User: The target is a BPSL0067 family protein from Oxalobacteraceae.

Target sequence: MPHVYKEARQLAGHELVGSGDCVELIKAFAPGLKGVTTLAWRPGEHVVDVAHSLPVGTAIATFEDGQYPQHRTGQHAALFISSAGSGIWVMDQWKNDPKKPVVSLRHIRRQGKHLDGKWRDPSNNAEAFSVIE

Starting minibinder: DKEIDMVFDFVFELVENGTSPEKAEELAKKVLKFNEKMIKIMKTIFFSMYDELTEKQREVFKIILEKAKEVQ

Modelled complex:
Amino acid sequence: MPHVYKEARQLAGHELVGSGDCVELIKAFAPGLKGVTTLAWRPGEHVVDVAHSLPVGTAIATFEDGQYPQHRTGQHAALFISSAGSGIWVMDQWKNDPKKPVVSLRHIRRQGKHLDGKWRDPSNNAEAFSVIE
Amino acid sequence: DKEIDMVFDFVFELVENGTSPEKAEELAKKVLKFNEKMIKIMKTIFFSMYDELTEKQREVFKIILEKAKEVQ
């Protein structure tokens, strides 16, 4: 079941939530994910395949092998805003990025896969995102 | 908030199609009907998107913002 924050558009310019880590935005605003560990997140629909019909504010994230990755870097979570151009627009936050001092809009382009079939640069690749369920 | 939704729809149309001369003229006419609240929201969205826009998109957006000052 997708988790939709219908007022996601109103978050533009909002101060960073918690430590500023991307998942804290999701845990603060996505209904049904408040207080839910990222270990419990499961991938739903692949975002680029359903972007035309995806509600504004749907919680999305990068997944590897059916789980939200627990790596030091390379994973991301955001609220879906729009499908446009060669990618998607999201509302997100990013800890310790001087270009993102607040919750703000970001355009994430499609970047395809490496030769081994893994998504290129998952946190910056629209094709690496699935709906959080 | 209906005004936030209206401004977002406007902004995304501007970003996607605003470099077309015909569409830019249409959008310039629409912004003249925006109230002060809608213009403030539009500025917030523009600065939120700024680093993600092409230079041409930024130029079009700045022209639209200058047009909006004519109604204030």

Advisor: Every structure and binding outcome discussed here is a computational prediction, not a measurement.

User: Phe8, in the binder's first helix, lies against target Arg9 and Leu105. In what direction, if any, would p.Phe8Glu move predicted binding?

Advisor: Sharply downward. The variant has no reliable docked structure, so its contacts are unknown. Glutamate could in principle pair with arginine, but trading a large nonpolar ring for a charge beside leucine probably costs more.

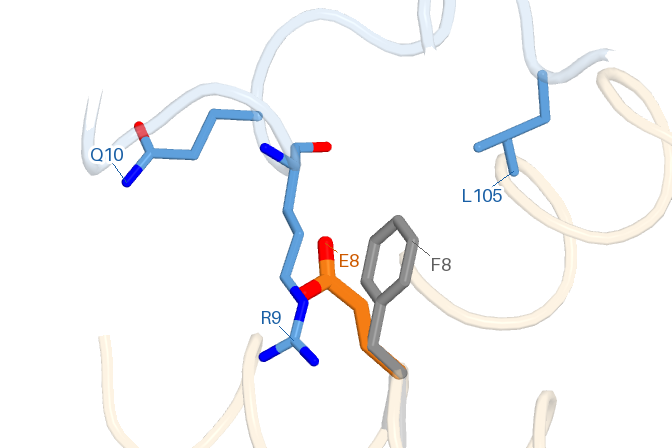
The p.Phe8Glu variant is laid onto the earlier pose, with the old side chain gray, the new one orange, and target Arg9, Gln10 and Leu105 blue. These views use one predicted model apiece and draw its polar contacts as dashes; the text goes by what most predictions agree on, which may be fewer bonds.

User: Met49, in the binder's third helix, touches target Trp89 and Leu105. Should p.Met49Val go into the affinity-maturation round?

Advisor: No; it is predicted to undermine binding, and the complex cannot be modelled with confidence. Valine is shorter and branches near the backbone, so it may fit this spot less readily than flexible methionine.

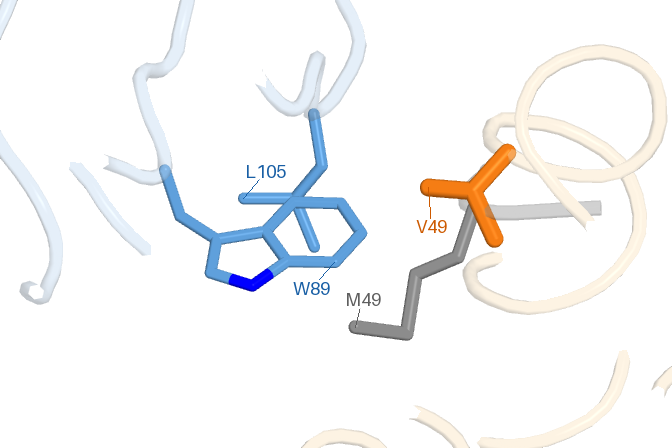
The p.Met49Val site is shown with target Trp89 and Leu105.

User: Further along that helix, Glu52 contacts target Trp89, Arg106 and His107, and hydrogen-bonds to the His107 backbone. Does p.Glu52Asp strengthen the binder's hold?

Advisor: Yes, it strengthens predicted binding. Asp52 keeps those interactions and adds a salt bridge to target Lys100, while binder Leu53 comes against Trp89. The shorter side chain seems to place the same charge more usefully. This variant becomes the incumbent, the best design so far and the base for further mutations.

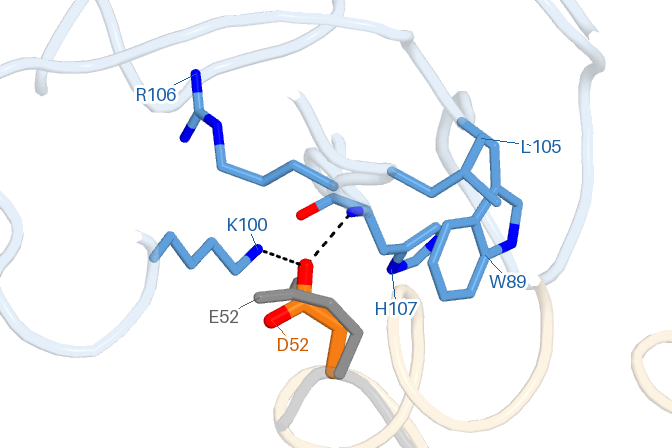
The p.Glu52Asp site is shown with target Trp89, Lys100, Arg106 and His107.

User: Phe12, in the binder's first helix, covers target Ile81, Ser82 and Trp89. Is binding lost with p.Phe12Leu?

Advisor: Yes, predicted binding declines steeply, and no dependable binding mode emerges. Leucine is still hydrophobic, which suggests that this patch needs the breadth or flatness of a ring.

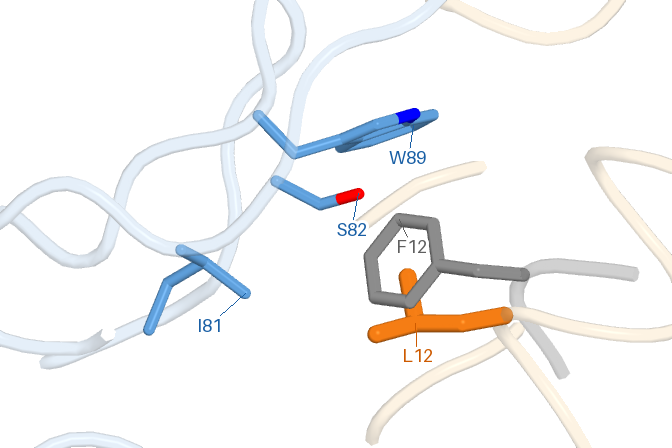
The p.Phe12Leu site is shown with target Ile81, Ser82 and Trp89.

User: Binder Met49 sits against target Trp89 and Leu105. Which way, if at all, would p.Met49Ile move binding?

Advisor: Far downward, by prediction. Ile49 touches both residues, and binder Asp51 gains a salt bridge to target Lys99. However, binder Asp52 loses target Trp89 and Lys100, and binder Asp9 loses its salt bridge to target Arg9. In this setting, a branched side chain may disturb how the neighbouring residues sit.

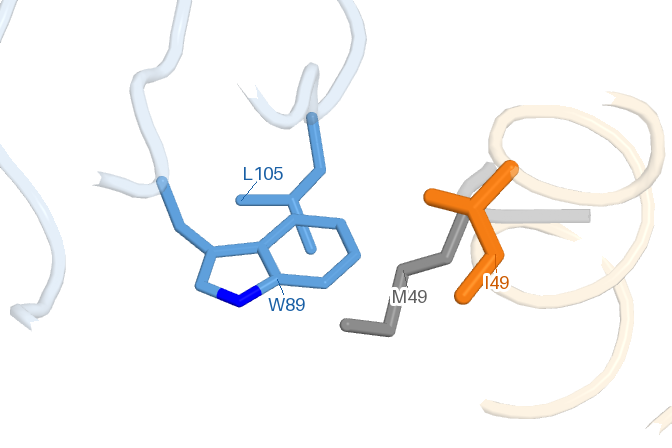
The p.Met49Ile site is shown with target Trp89 and Leu105.

User: In the incumbent, Phe8 touches target Arg9, Ile81 and Leu105. Should p.Phe8Ile go into affinity maturation?

Advisor: No; it looks detrimental to computed binding. Ile8 keeps Arg9 and Leu105 but misses Ile81. The binder repositions, and despite some new contacts, its Ser48 and Met49 both lose target Leu105. Isoleucine is nonpolar but apparently too small to replace the ring.

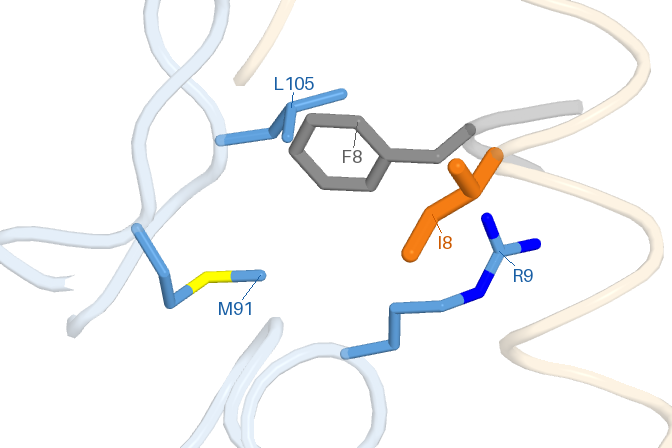
For p.Phe8Ile, the old binder is laid onto the new pose beside target Arg9, Met91 and Leu105.

User: Binder Phe12 rests on target Ile81, Ser82 and Trp89. Does p.Phe12Val tighten the grip?

Advisor: No, predicted binding gets much weaker, with no trustworthy placement on the target. Valine is smaller even than leucine and probably leaves much of that surface uncovered.

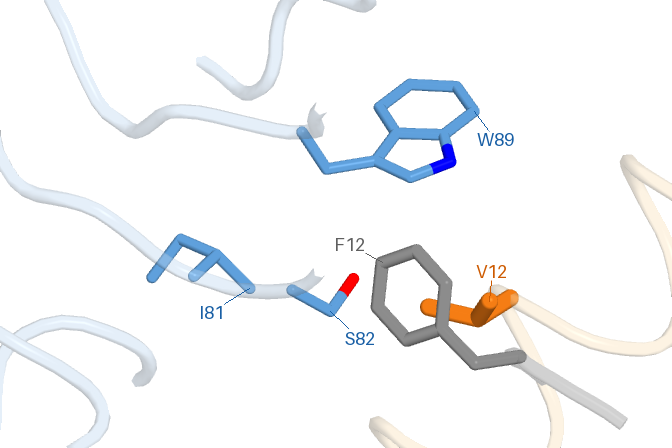
The p.Phe12Val site is shown with target Ile81, Ser82 and Trp89.

User: Ile41, in the binder's third helix, makes no consistent contact with the target. Is binding lost with p.Ile41Leu?

Advisor: No, it is predicted to be preserved. Leu41 also stays clear of the target, which may be why the swap is tolerated. Binder Phe8 loses target Leu105 and binder Asp9 loses target Arg9, with little apparent cost. Without a gain, the incumbent keeps Ile41.

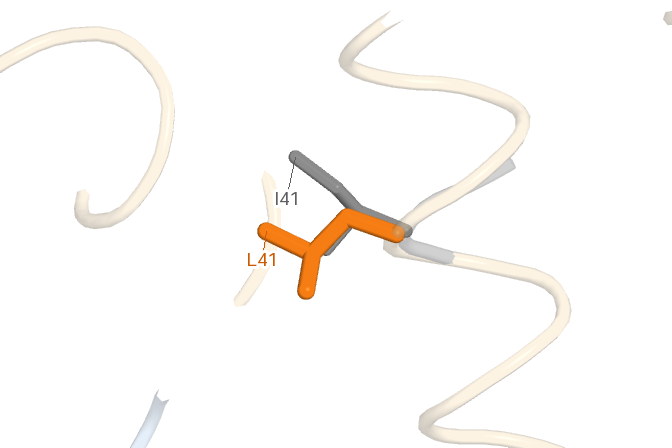
The p.Ile41Leu site is shown, with no target residue near enough to draw.

User: Thr19, in a binder loop, also lacks a lasting target contact. In what direction, if any, would p.Thr19Asp move binding?

Advisor: Upward, in the predictions, making this the new incumbent. Asp19 stays off the target, but binder Glu16 now hydrogen-bonds to target Trp89 and lies against both it and His107. Other contacts disappear, including binder Ser48's hydrogen bond to the target's Leu105 backbone. The benefit seems indirect, perhaps through the loop adjusting the end of the first helix.

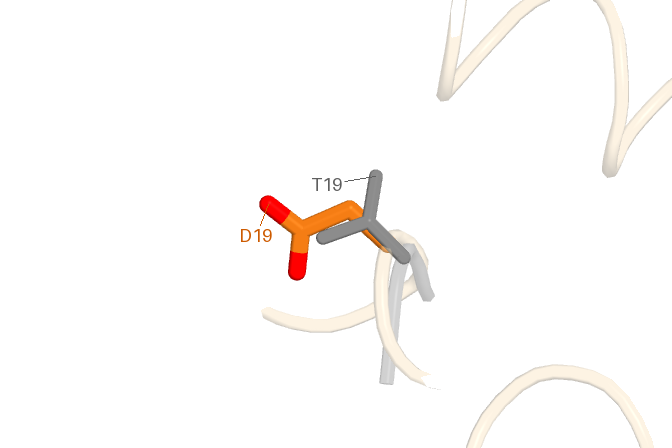
For p.Thr19Asp, the old binder is laid onto the new pose, with no target residue near enough to draw.

User: Binder Met49 now touches only target Leu105. Should p.Met49Ile go into the maturation round on this background?

Advisor: No; it is predicted to undermine binding severely. Ile49 reaches both Trp89 and Leu105 on the target, but binder Glu16 loses its hold on Trp89 and His107. The cost again seems to arise elsewhere in the interface.

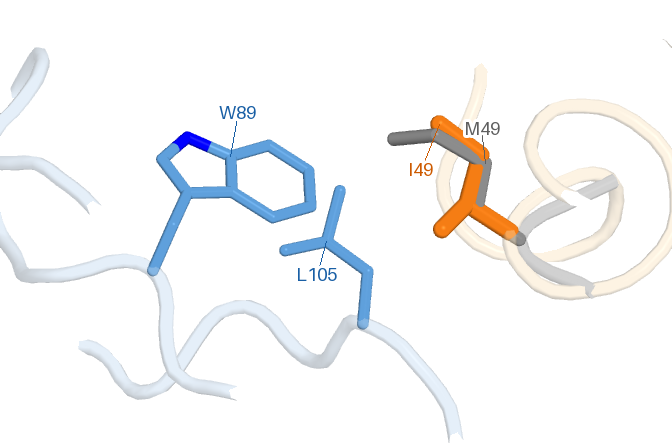
For p.Met49Ile, the old binder is laid onto the new pose beside target Trp89 and Leu105.

User: Ile45, in the binder's third helix, leans on target Leu105. Does p.Ile45Leu strengthen binding?

Advisor: No, modelled binding gets weaker. Leu45 only grazes target Ala12 and Leu105. Binder Met49 regains target Trp89, but binder Val15 and Glu16 lose it. The two isomers are equal in size, so isoleucine's shape probably suits this spot better.

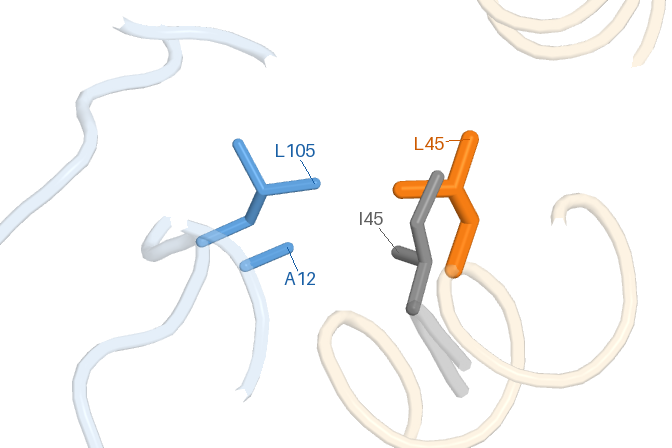
The p.Ile45Leu site is shown with target Ala12 and Leu105.

User: Glu16, in the binder's first helix, hydrogen-bonds to target Trp89 and lies against it and His107. Is binding lost with p.Glu16Tyr?

Advisor: Yes, predicted binding declines. Tyr16 keeps a hydrogen bond to Trp89 but settles against the target's Ala84 and Gly85 loop, leaving His107. Binder Ile45 also loses target Leu105. The rigid ring may be too bulky for the place glutamate occupies.

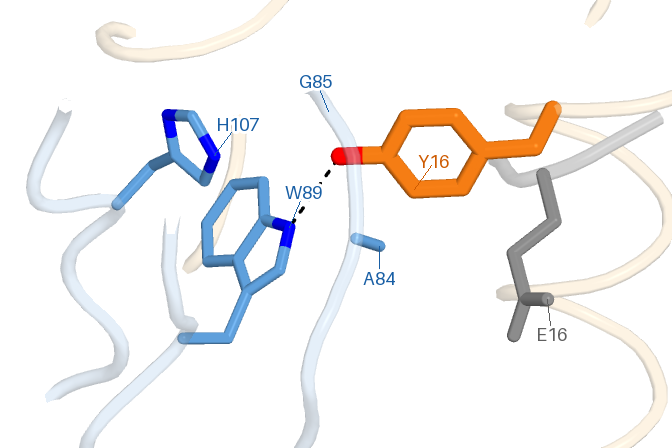
For p.Glu16Tyr, the old binder is laid onto the new pose beside target Ala84, Gly85, Trp89 and His107.

User: Binder Phe8 spans target Arg9, Ile81 and Leu105. Where would p.Phe8Asn take binding?

Advisor: Steeply downward, by prediction. The binder docks differently, with Asn8 against target Gln10 and Ala12, and binder Asp5 loses its salt bridge to target Arg9. Both polar replacements fare worse than isoleucine does, suggesting that nonpolar character matters here as well as size.

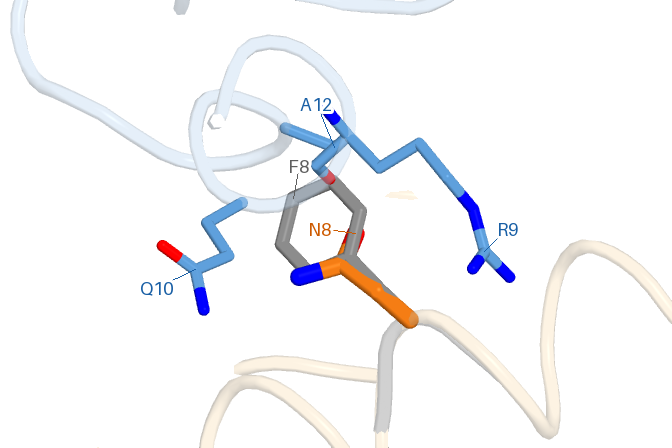
For p.Phe8Asn, the old binder is laid onto the new pose beside target Arg9, Gln10 and Ala12.

User: Binder Phe12 currently contacts target Ser82, Trp89 and Leu105. Should p.Phe12Val go into affinity maturation now?

Advisor: No; predicted binding suffers badly, and the docking is again too uncertain to read. The ring's neighbours have changed somewhat, but its bulk still appears necessary.

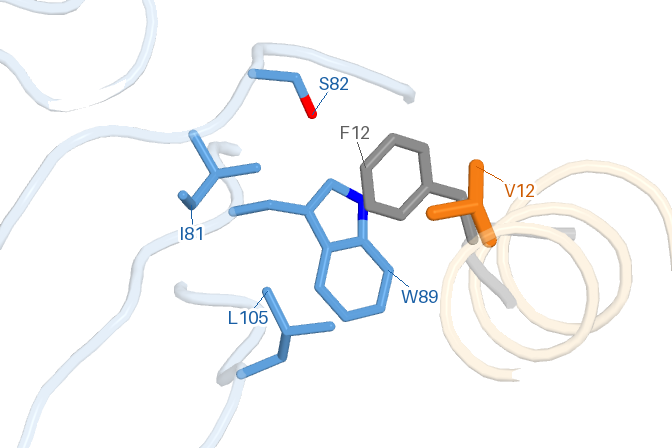
The p.Phe12Val site is shown with target Ile81, Ser82, Trp89 and Leu105.

User: Phe47, in the binder's third helix, has no persistent partner on the target. Does p.Phe47Arg strengthen the hold?

Advisor: No, computed binding weakens. Arg47 finds no partner either. Binder Val15 and Glu16 lose target Trp89, while Ile4, Ser48 and Met49 of the binder regain earlier contacts. The cause is unclear, though Phe47 may help support the binder's own fold.

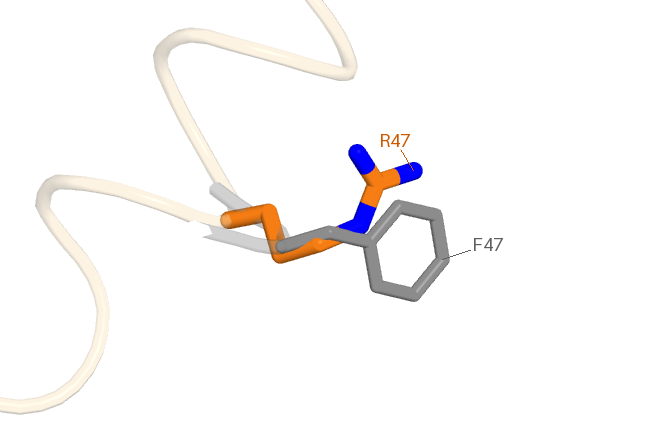
The p.Phe47Arg site is shown, with no target residue near enough to draw.

User: Is binding lost with p.Phe12Arg, which replaces the binder ring lying on target Ser82, Trp89 and Leu105?

Advisor: Yes, predicted binding falls heavily, leaving no credible model of the complex. Arginine is large and can stack on tryptophan, but its charge and narrow chain probably suit this mostly nonpolar patch poorly.

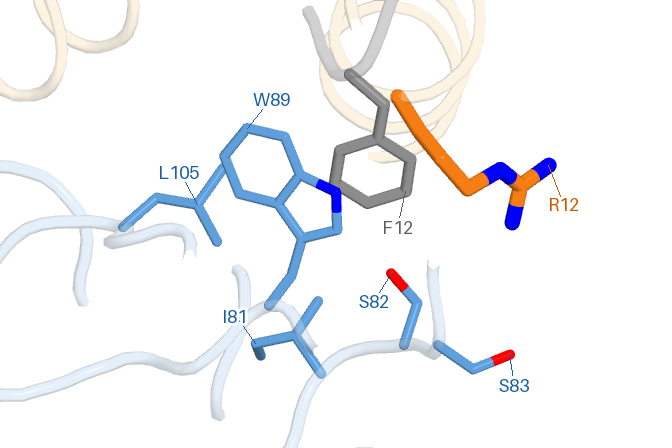
The p.Phe12Arg site is shown with target Ile81, Ser82, Trp89 and Leu105.

User: Ser48, in the binder's third helix, only brushes target Ala12, Gly13 and the stretch from Val102 to Ser104. In what direction, if any, would p.Ser48Met move binding?

Advisor: Upward, by prediction, so this variant becomes the incumbent. Met48 rests on target Ala12, and the binder resettles. Its Phe12 and Val15 meet target Ala84, and its Asp9 regains the salt bridge to target Arg9, although its Val15 and Glu16 leave target Trp89. The longer, nonpolar side chain probably fills a gap that serine leaves open.

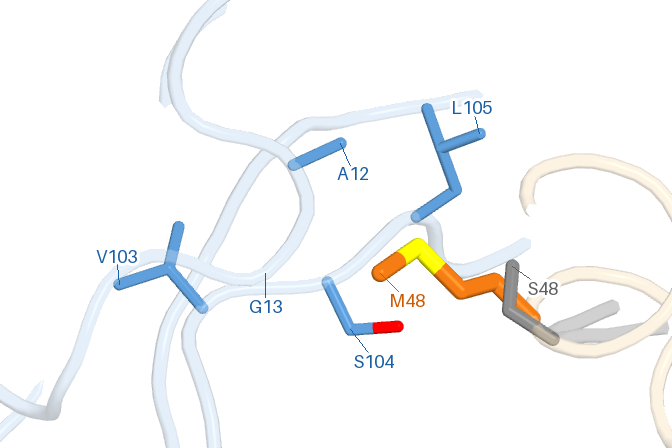
For p.Ser48Met, the old binder is laid onto the new pose beside target Ala12, Gly13, Val103, Ser104 and Leu105.

User: With Met48 beside it, binder Met49 touches target Trp89 and Leu105. Should p.Met49Ile go into the round here?

Advisor: It is optional; predicted binding is about unchanged, so the incumbent keeps Met49. Ile49 holds both contacts. Binder Phe8 gains target Met91, while binder Leu53 loses target Trp89, among other small trades. The same mutation is very costly on earlier backgrounds, so the arrangement that comes with Met48 may accommodate branching better.

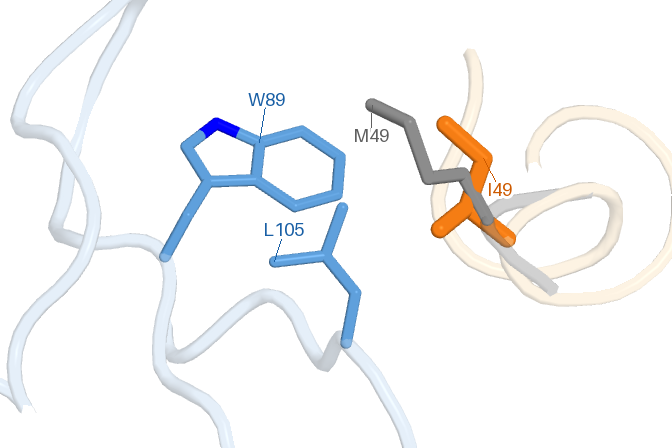
The p.Met49Ile site is shown with target Trp89 and Leu105.

User: Met38, in the binder's third helix, does not regularly touch the target. Does p.Met38Gln strengthen binding?

Advisor: No, predicted binding gets far weaker. Gln38 stays off the target, yet the binder moves. Its Met48 picks up target Pro101 and Val102, while its Asp9, Phe12 and Val15 lose target Arg9, Ile81 and Ala84, respectively. A polar residue here may upset the packing between binder helices, though the contacts do not establish that.

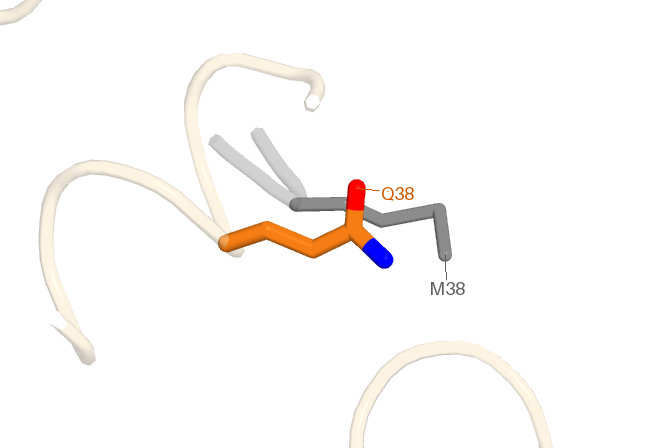
The p.Met38Gln site is shown, with no target residue near enough to draw.

User: Which design comes out best overall?

Advisor: The one carrying p.Thr19Asp/p.Ser48Met/p.Glu52Asp. It is predicted to bind far better than the starting design, and its interface is modelled with confidence.

Final sequence: DKEIDMVFDFVFELVENGDSPEKAEELAKKVLKFNEKMIKIMKTIFFMMYDDLTEKQREVFKIILEKAKEVQ

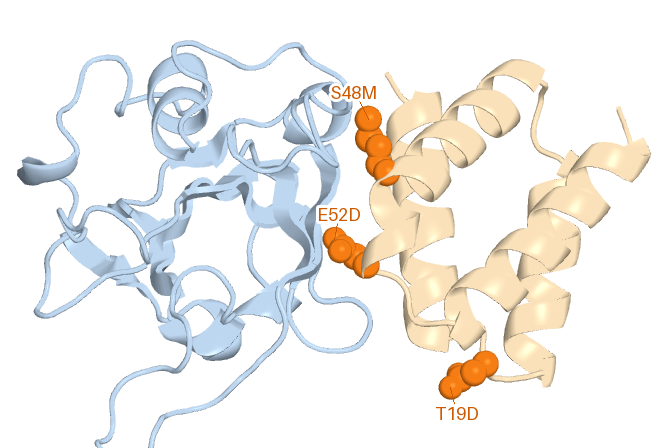
The whole final complex is shown with the target pale blue, the binder pale orange, and side chains that differ from the start as orange spheres.

User: What does this target want from a binder?

Advisor: The predictions favor nonpolar coverage of the target's strand residues Ile81, Trp89 and Leu105. Binder positions 8 and 12 appear to need large aromatic rings, since every replacement tried for either phenylalanine loses ground. Methionine at binder position 49 is the dependable choice against Trp89 and Leu105, with isoleucine tolerated only once Met48 is present. Position 48 favors that long, nonpolar side chain reaching target Ala12.

Around this core, the models favor acidic residues. Binder Asp5 and Asp9 pair with target Arg9, and the short Asp52 pairs with target Lys100 while hydrogen-bonding to the His107 backbone. Binder Glu16, which ends up bonded to the target's Gly85 backbone, does better than tyrosine, and Asp19 seems to help indirectly.

The predictions argue against smaller or polar residues at binder positions 8 and 12, valine at 49 and leucine at 45. They also disfavor the polar replacements tried for binder Met38 and Phe47, even though neither residue consistently touches the target.